# Antibody Fv variants against a DUF4031 domain-containing protein

Target, a DUF4031 domain-containing protein from Gammaproteobacteria: MAVYIDSEGIRWRNRLWCHLVADSLSELHDFARRLGLKRQWFQDHGAYPHYDVTMTVREKALRLGAVDADRFTIVDRSRVLRRELLAQRAVWAERNLQEEVVP

Starting Fv: VH: QVQLVQSGAEVKKPGSSVKVSCKASGGTFSYSDFHWVRQAPGQGLEWIGRIEPYFGDTNYNQKFKGRATITADKSTSTAYMELSSLRSEDTAVYYCARFSSFGPSFKDYWGQGTLVTVSS VL: QIQLTQSPSSLSASVGDRVTITCSASSSVSKIYWYQQKPGKAPKAWIYYDDELQSGVPSRFSGSGSGTDYTLTISSLQPEDFATYYCQQSEGGILTFGGGTKVEIK

This is the structural model for those sequences.
Amino acid sequence: MAVYIDSEGIRWRNRLWCHLVADSLSELHDFARRLGLKRQWFQDHGAYPHYDVTMTVREKALRLGAVDADRFTIVDRSRVLRRELLAQRAVWAERNLQEEVVP
Amino acid sequence: QVQLVQSGAEVKKPGSSVKVSCKASGGTFSYSDFHWVRQAPGQGLEWIGRIEPYFGDTNYNQKFKGRATITADKSTSTAYMELSSLRSEDTAVYYCARFSSFGPSFKDYWGQGTLVTVSS
Amino acid sequence: QIQLTQSPSSLSASVGDRVTITCSASSSVSKIYWYQQKPGKAPKAWIYYDDELQSGVPSRFSGSGSGTDYTLTISSLQPEDFATYYCQQSEGGILTFGGGTKVEIK
Repeated sequence: MAVYIDSEGIRWRNRLWCHLVADSLSELHDFARRLGLKRQWFQDHGAYPHYDVTMTVREKALRLGAVDADRFTIVDRSRVLRRELLAQRAVWAERNLQEEVVP
Repeated sequence: QVQLVQSGAEVKKPGSSVKVSCKASGGTFSYSDFHWVRQAPGQGLEWIGRIEPYFGDTNYNQKFKGRATITADKSTSTAYMELSSLRSEDTAVYYCARFSSFGPSFKDYWGQGTLVTVSS
Repeated sequence: QIQLTQSPSSLSASVGDRVTITCSASSSVSKIYWYQQKPGKAPKAWIYYDDELQSGVPSRFSGSGSGTDYTLTISSLQPEDFATYYCQQSEGGILTFGGGTKVEIK
């Protein structure tokens, strides 16, 4: 069980941002809640699910046990999280609500 | 700031293919997904697929799987969408889009749209 | 794939009216985005993260909801609000749009 954070420092609107990911969605959301992040700030609309945190919040994350990680680790974990998101939706859609698209 | 400029309108015959381009400027092409969305006359928005341009990962709406191919050229900051075996119901405006967000903030970027007309 | 059902598909209302548009998801989603589209133009994000107004969006617009049921409300309809509104979800980078709600002013 691990939560990972980088130090990339992407500048946007006069703040520096870095990324928070984890081994699973549940670990990520639980840790984000402990950091005081809102669930709606979860970035799930791209290839790399994550939370963004400021450099100040990064310091708190490290104190709470987040592992300092490089970009490769962040991308790798994000892709694992994305597979979890899509797998949950695919199973639900197949079982109950999916409209079949003819191949 | 990011700008998305698409290729011009096209008129195609049934059974042919079309390839629409989307050139990004003012940002880093290799770190953001490009999405393709179409809109038939009088109809709603329909997602075609996406590409993550750095690793080349793609996903397609199942409706278009087998006919749509999305690619990217990092050297020109351009994404492409090719749709084959065209039918009259493929007549639509084709948009490229990119989304960016940081914490509590969100911004969308859309190309101007490319009208593709399929007629016999 | 998640389905989004918007209601109504169209409506006509007078300037000053309160207008409500609903978006129902086939399964729980983490958040919804709302887009405004005027004829001949690309869509524009209007409300994101369920209830956050995009820069430049008038305060008469609001969003609410969670889970499967979301709404967009215009408290006092103005002539410039004539447009089609779409809800959208984007989990895992897979986009789904609602069918749209066309708002016409009487």

## The site

The site centered on a target loop running from F42 to Y48. On one side lay I10, W12, W17 and W41, and on the other a helical stretch presented V75 among R71, R79, R82 and R89. CDR-H3 reached the tryptophans, CDR-H2 met Y48 and the helical face, and CDR-L1 and CDR-L3 surrounded D44.

The prefixes H: and L: mark the binder's heavy and light chains, target residues have no prefix, and numbering is sequential along each chain. Nothing was measured: the structures were computed, and every binding outcome was inferred from them. Each mutant was compared with its parent, the best design up to that point, and edits were carried forward only where stated.

## CDR-H2, CDR-H3 and CDR-L3 around the central loop

H:E52N left predicted binding essentially unchanged. The CDR-H2 glutamate had rested against A47 and Y48 and hydrogen-bonded to Y48, whereas the shorter asparagine only grazed them. The contact of L:I2 with R89 also disappeared. The bond to Y48 therefore appeared dispensable.

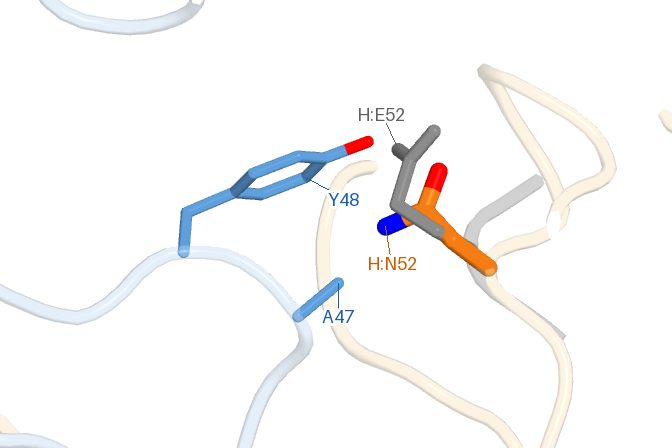
H:E52N beside A47 and Y48, with the old side chain in gray, the new one in orange and target residues in blue. In every panel, a dashed line is a polar contact in that particular model; the description keeps to bonds found in a majority of the models.

With L:G92F in CDR-L3, predicted binding stayed about the same. The glycine backbone had hydrogen-bonded to R82 and to the backbone of D44. Phenylalanine gave up these bonds and lay against L85, Q88 and R89, while the bond from L:S30 to D44 was also lost. New nonpolar contact may have offset the missing polar interactions.

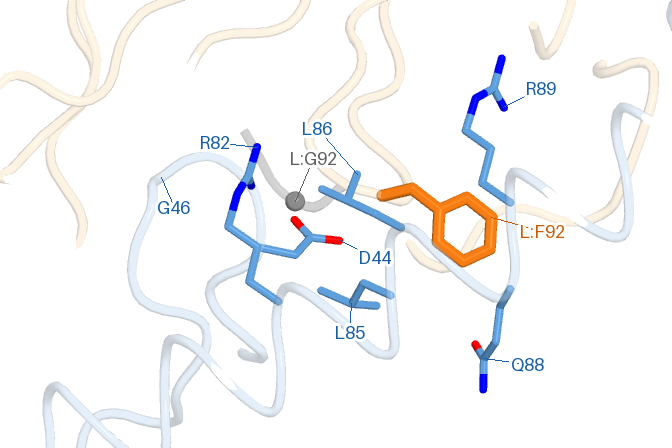
L:G92F with D44, G46, R82, L85, L86, Q88 and R89.

At the adjacent position, L:G93N greatly reduced predicted binding. This glycine had formed a main-chain hydrogen bond with D44, but the mutant could not be placed reliably on the target, so its contacts were unknown. The close approach to the loop may have depended on glycine's small size or backbone freedom.

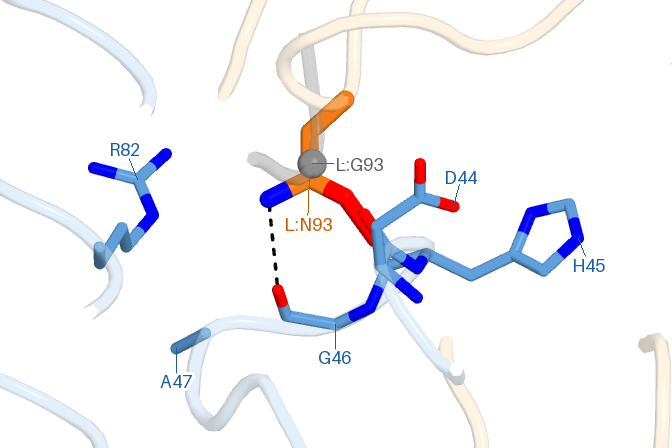
L:G93N with D44, H45, G46, A47 and R82.

H:Y54D+H:N59R+H:G103M reduced predicted binding. In the parent, H:Y54 had skirted R71, H:N59 had hydrogen-bonded to R82, and the H:G103 backbone in CDR-H3 had bonded to Q43 and D52. No dependable arrangement emerged for the mutant. An arginine repelled by R82 or a methionine crowding CDR-H3 could have been responsible, but the edits were not separated.

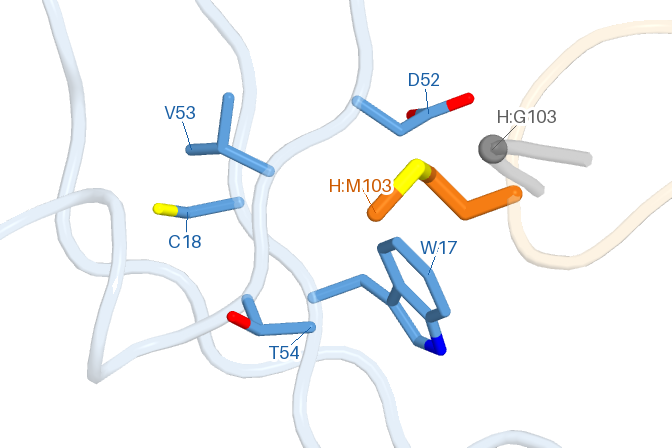
H:G103M near W17, C18, D52, V53 and T54, with the mutant superimposed on the parent's pose.

## CDR-H1 and CDR-L1 along the helical face

H:Y31F greatly improved predicted binding, and this mutant became the parent. The CDR-H1 tyrosine had made only glancing contact with R71, whereas phenylalanine settled among H19, Y48, H50, R71, I74 and V75. The two side chains differ only by a hydroxyl, whose removal probably let the ring enter a largely aromatic and aliphatic patch without burying a polar group.

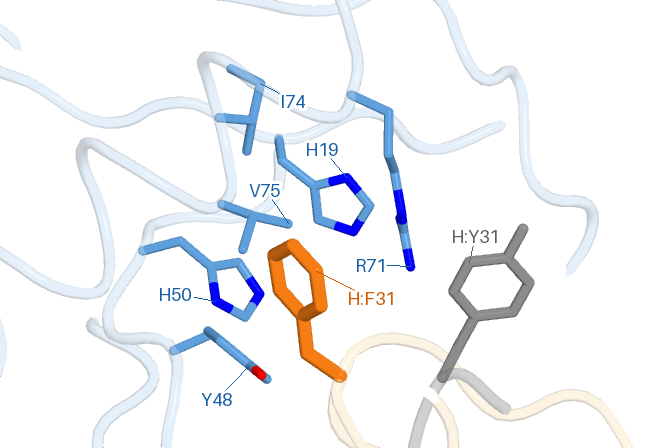
H:Y31F among H19, Y48, H50, R71, I74 and V75, with the parent superimposed on the new pose.

For H:T28E+L:S28F+L:Q88H, predicted binding improved, and all three edits were carried forward. H:T28 had been at the fringe of I10, R11 and W12, while its replacement formed a salt bridge with R71. L:F28 exchanged the serine's faint contact with W92 for a backbone hydrogen bond to R89. Neither L:Q88 nor L:H88 engaged the target consistently. The Fv also shifted, bringing H:Y54 onto F72 and drawing H:F31 away from H19 and H50, so no single edit could be credited.

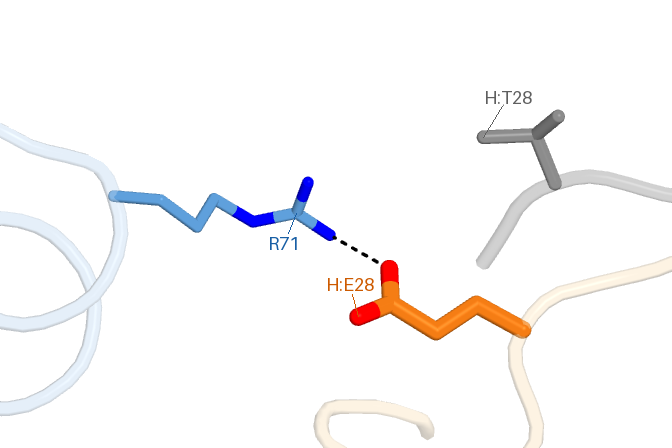
H:T28E beside R71, with the parent superimposed on the new pose.

## CDR-L3 and CDR-L2 beside Q43 and D44

L:G92A made no appreciable difference to predicted binding. Alanine preserved the glycine's backbone bonds to D44 and R82 and added contact with L85 and L86. A methyl group seemed to fit beside these leucines without conferring a clear advantage.

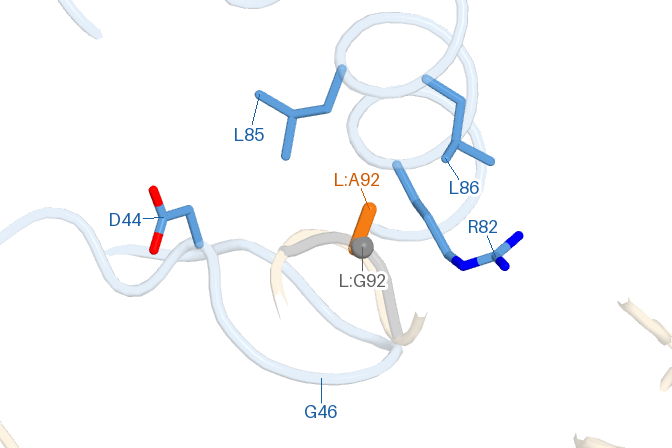
L:G92A with D44, G46, R82, L85 and L86.

After L:Y49S in CDR-L2, predicted binding was about level with the parent's. The tyrosine had hydrogen-bonded to Q43 and leaned on Q43 and H45. Serine made no lasting contact, and the salt bridge between L:K31 and D44 was lost as well. The contacts did not explain why these losses were tolerated.

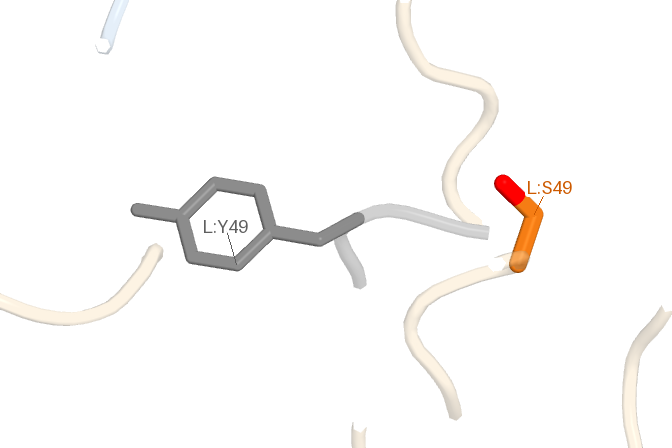
L:Y49S, with the parent superimposed on the new pose and no target residue near enough to be drawn.

L:G92Q sharply reduced predicted binding. Glutamine reached R89, but the backbone bonds to D44 and R82 were gone. The Fv moved, separating H:F31 from R71 and both H:Y54 and H:F55 from F72. Phenylalanine had lost the same backbone bonds without penalty in an earlier parent, so the polar glutamine may have been less able to compensate through nonpolar contact near L85.

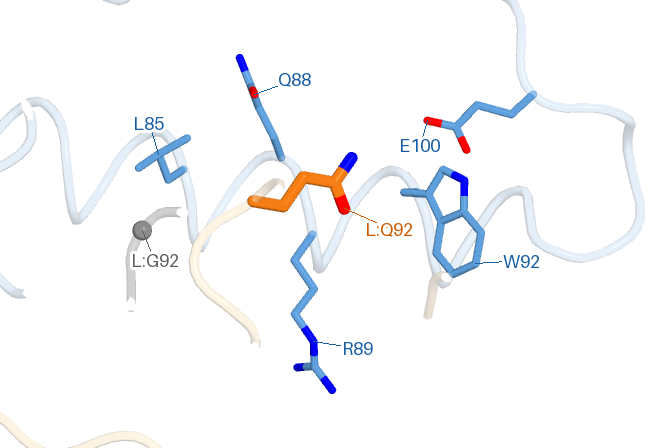
L:G92Q with L85, Q88, R89, W92 and E100, the parent being superimposed on the new pose.

## CDR-H1, CDR-H2 and the light chain near the arginines

With H:F31L+H:Y54N+L:G92R, predicted binding was greatly reduced. H:L31 met Y48 in place of the phenylalanine's contacts with R71 and V75, and H:N54 lost the tyrosine's contact with F72. L:R92 lay along R89 and W92 without the backbone bonds to D44 and R82. Loss of aromatic surface and added positive charge beside an arginine-rich helix were both plausible causes.

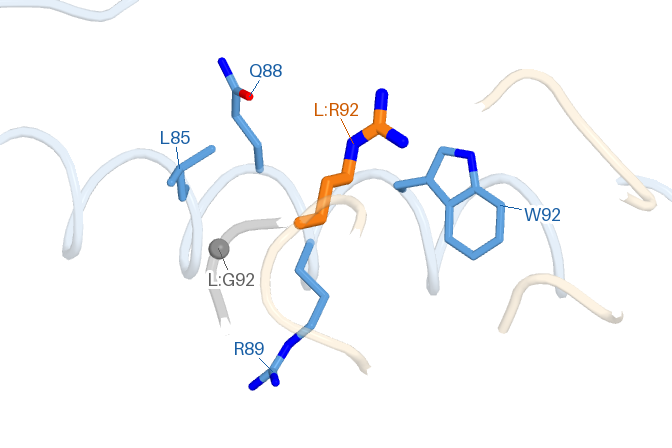
L:G92R with L85, Q88, R89 and W92, the parent being superimposed on the new pose.

H:E28S+H:R50E+L:Y48D produced a large reduction in predicted binding. H:S28 lost the salt bridge to R71, and the framework aspartate L:D48 lost the tyrosine's marginal contact with W12. H:E50 replaced a like-charge pairing with R82 by a salt bridge, although H:N59 no longer bonded to that arginine. An apparently favorable charge pair was thus insufficient in this combination, and the source of the penalty remained unresolved.

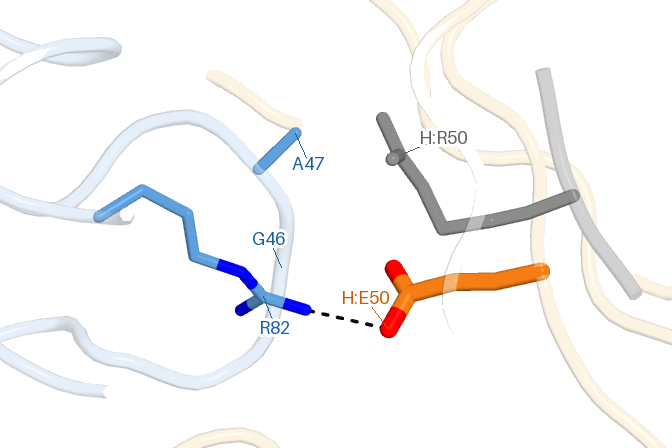
H:R50E with G46, A47 and R82.

## CDR-H3 and the surrounding loops

H:S105G improved predicted binding and was retained in the parent. The serine had sat against W12, while glycine only brushed W12 and Q43. The gains lay elsewhere: the H:S100 backbone bonded to H45, H:D33 met G46 and H:E52 met A47, as H:Y54 and H:F55 left F72. Glycine may have allowed CDR-H3 to relax, seating the heavy chain more closely on the central loop.

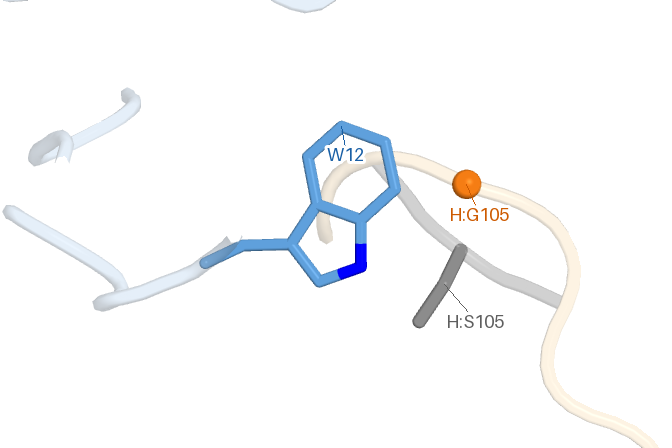
H:S105G beside W12.

For H:E28T+H:K107F+L:V29L, predicted binding was strongly reduced. The salt bridge to R71 disappeared, as did the slight contacts of H:K107 with W12 and L:V29 with R89, and none of the new residues held a stable contact. At the central loop, H:D33 let go of G46 and A47, and H:S100 of H45. This suggested that peripheral edits had indirectly disturbed the binding loops.

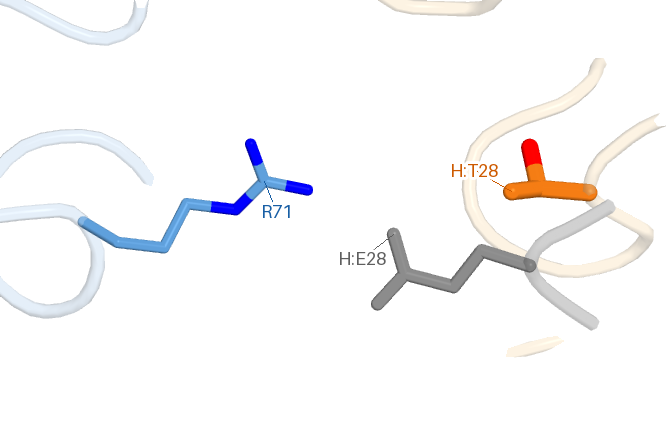
H:E28T from the triple mutant, beside R71.

H:S100D left predicted binding effectively unchanged. Both residues bonded to H45 through the backbone, which probably made the side chain less important. Nearby, a backbone bond to H19 passed from H:G103 to H:F102.

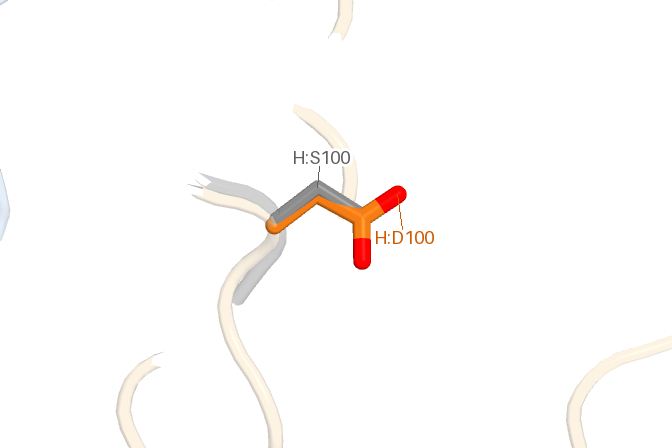
H:S100D, with no target residue near enough to be drawn.

## CDR-L1, CDR-H1 and CDR-H2 at the rim

With L:F28L, predicted binding remained comparable to the parent's. The backbone bond to R89 gave way to contact between the leucine and W92. A nonpolar side chain against the indole ring may have been a roughly even exchange.

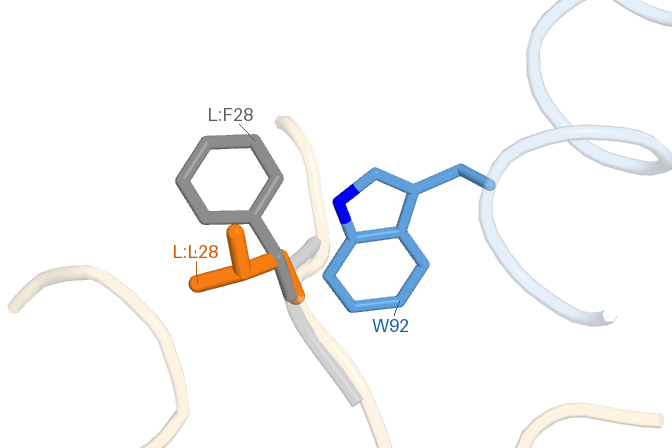
L:F28L beside W92.

H:E28T alone had little effect on predicted binding. Threonine lost the salt bridge to R71 and found no regular partner, while H:F102 gained contact with that arginine. R89 lost its polar links to L:F28 and L:E91 but met L:I94. The bridge to R71 thus seemed dispensable, and the reduction with H:E28T+H:K107F+L:V29L probably required at least one of the other edits.

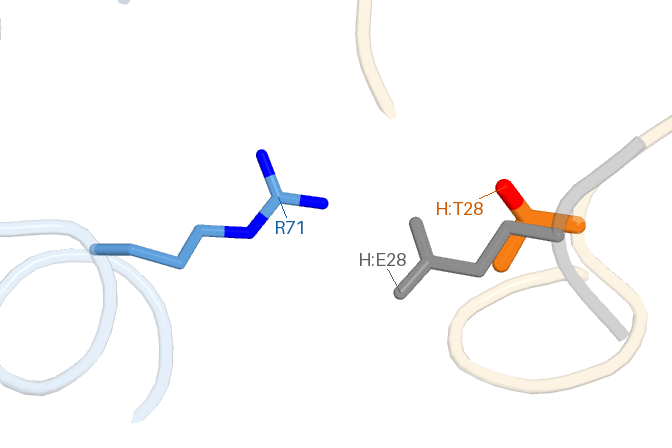
H:E28T as a single edit, beside R71.

H:F55Y in CDR-H2 left predicted binding much as it was. Tyrosine kept the contacts with V75 and R79 but not Y48, and H:F99 gained contact with H45. In contrast to H:31, this position accepted a hydroxyl, perhaps because it could remain exposed to solvent.

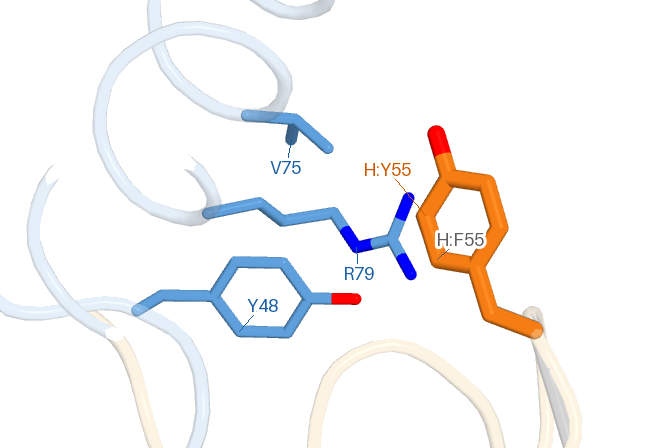
H:F55Y with Y48, V75 and R79.

## The whole interface

The best design overall: VH: QVQLVQSGAEVKKPGSSVKVSCKASGGEFSFSDFHWVRQAPGQGLEWIGRIEPYFGDTNYNQKFKGRATITADKSTSTAYMELSSLRSEDTAVYYCARFSSFGPGFKDYWGQGTLVTVSS VL: QIQLTQSPSSLSASVGDRVTITCSASSFVSKIYWYQQKPGKAPKAWIYYDDELQSGVPSRFSGSGSGTDYTLTISSLQPEDFATYYCHQSEGGILTFGGGTKVEIK

It carried H:T28E+H:Y31F+H:S105G+L:S28F+L:Q88H. Its predicted binding was greatly improved over that of the starting Fv, and its interface was modelled with confidence.

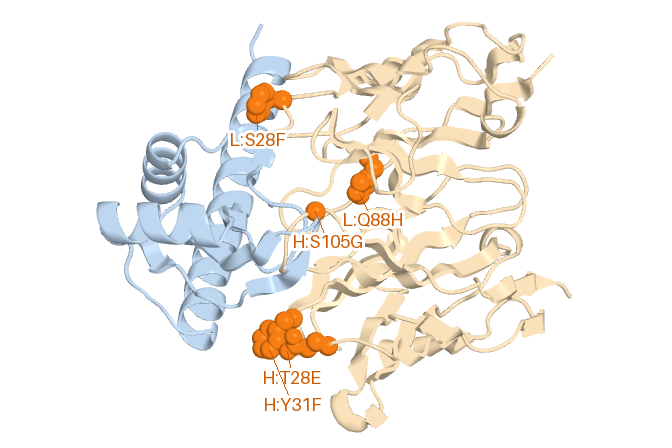
The final complex, with the target in pale blue, the binder in pale orange and side chains that differ from the start as orange spheres.

The predictions favored a nonpolar aromatic ring at H:31, against Y48 and V75, and glycine at H:105. These were the only improvements traced to single edits. H:F55 and H:F102 shared the patch around Y48 and V75, and H:P104 covered I10, W12 and W17. The central loop was held by hydrogen bonds from H:D33, L:S30 and L:K31 and from the backbones of H:S100, H:G103 and L:G92. The acidic H:E28, H:D57 and L:E91 paired with R71, R79 and R89, although the first was replaceable and the others were never edited.

Near D44, the predictions favored keeping glycine at L:93 and using glycine or alanine at L:92, where phenylalanine was also tolerated in the starting Fv. They argued against asparagine at L:93 and glutamine at L:92. Arginine at L:92, methionine at H:103 and edits at H:107 or L:29 were suspect only as parts of combinations. Overall, the modelled target preferred aromatic contact around Y48 and V75 and a close backbone fit to its central loop, while an added salt bridge was no guarantee of improved predicted binding.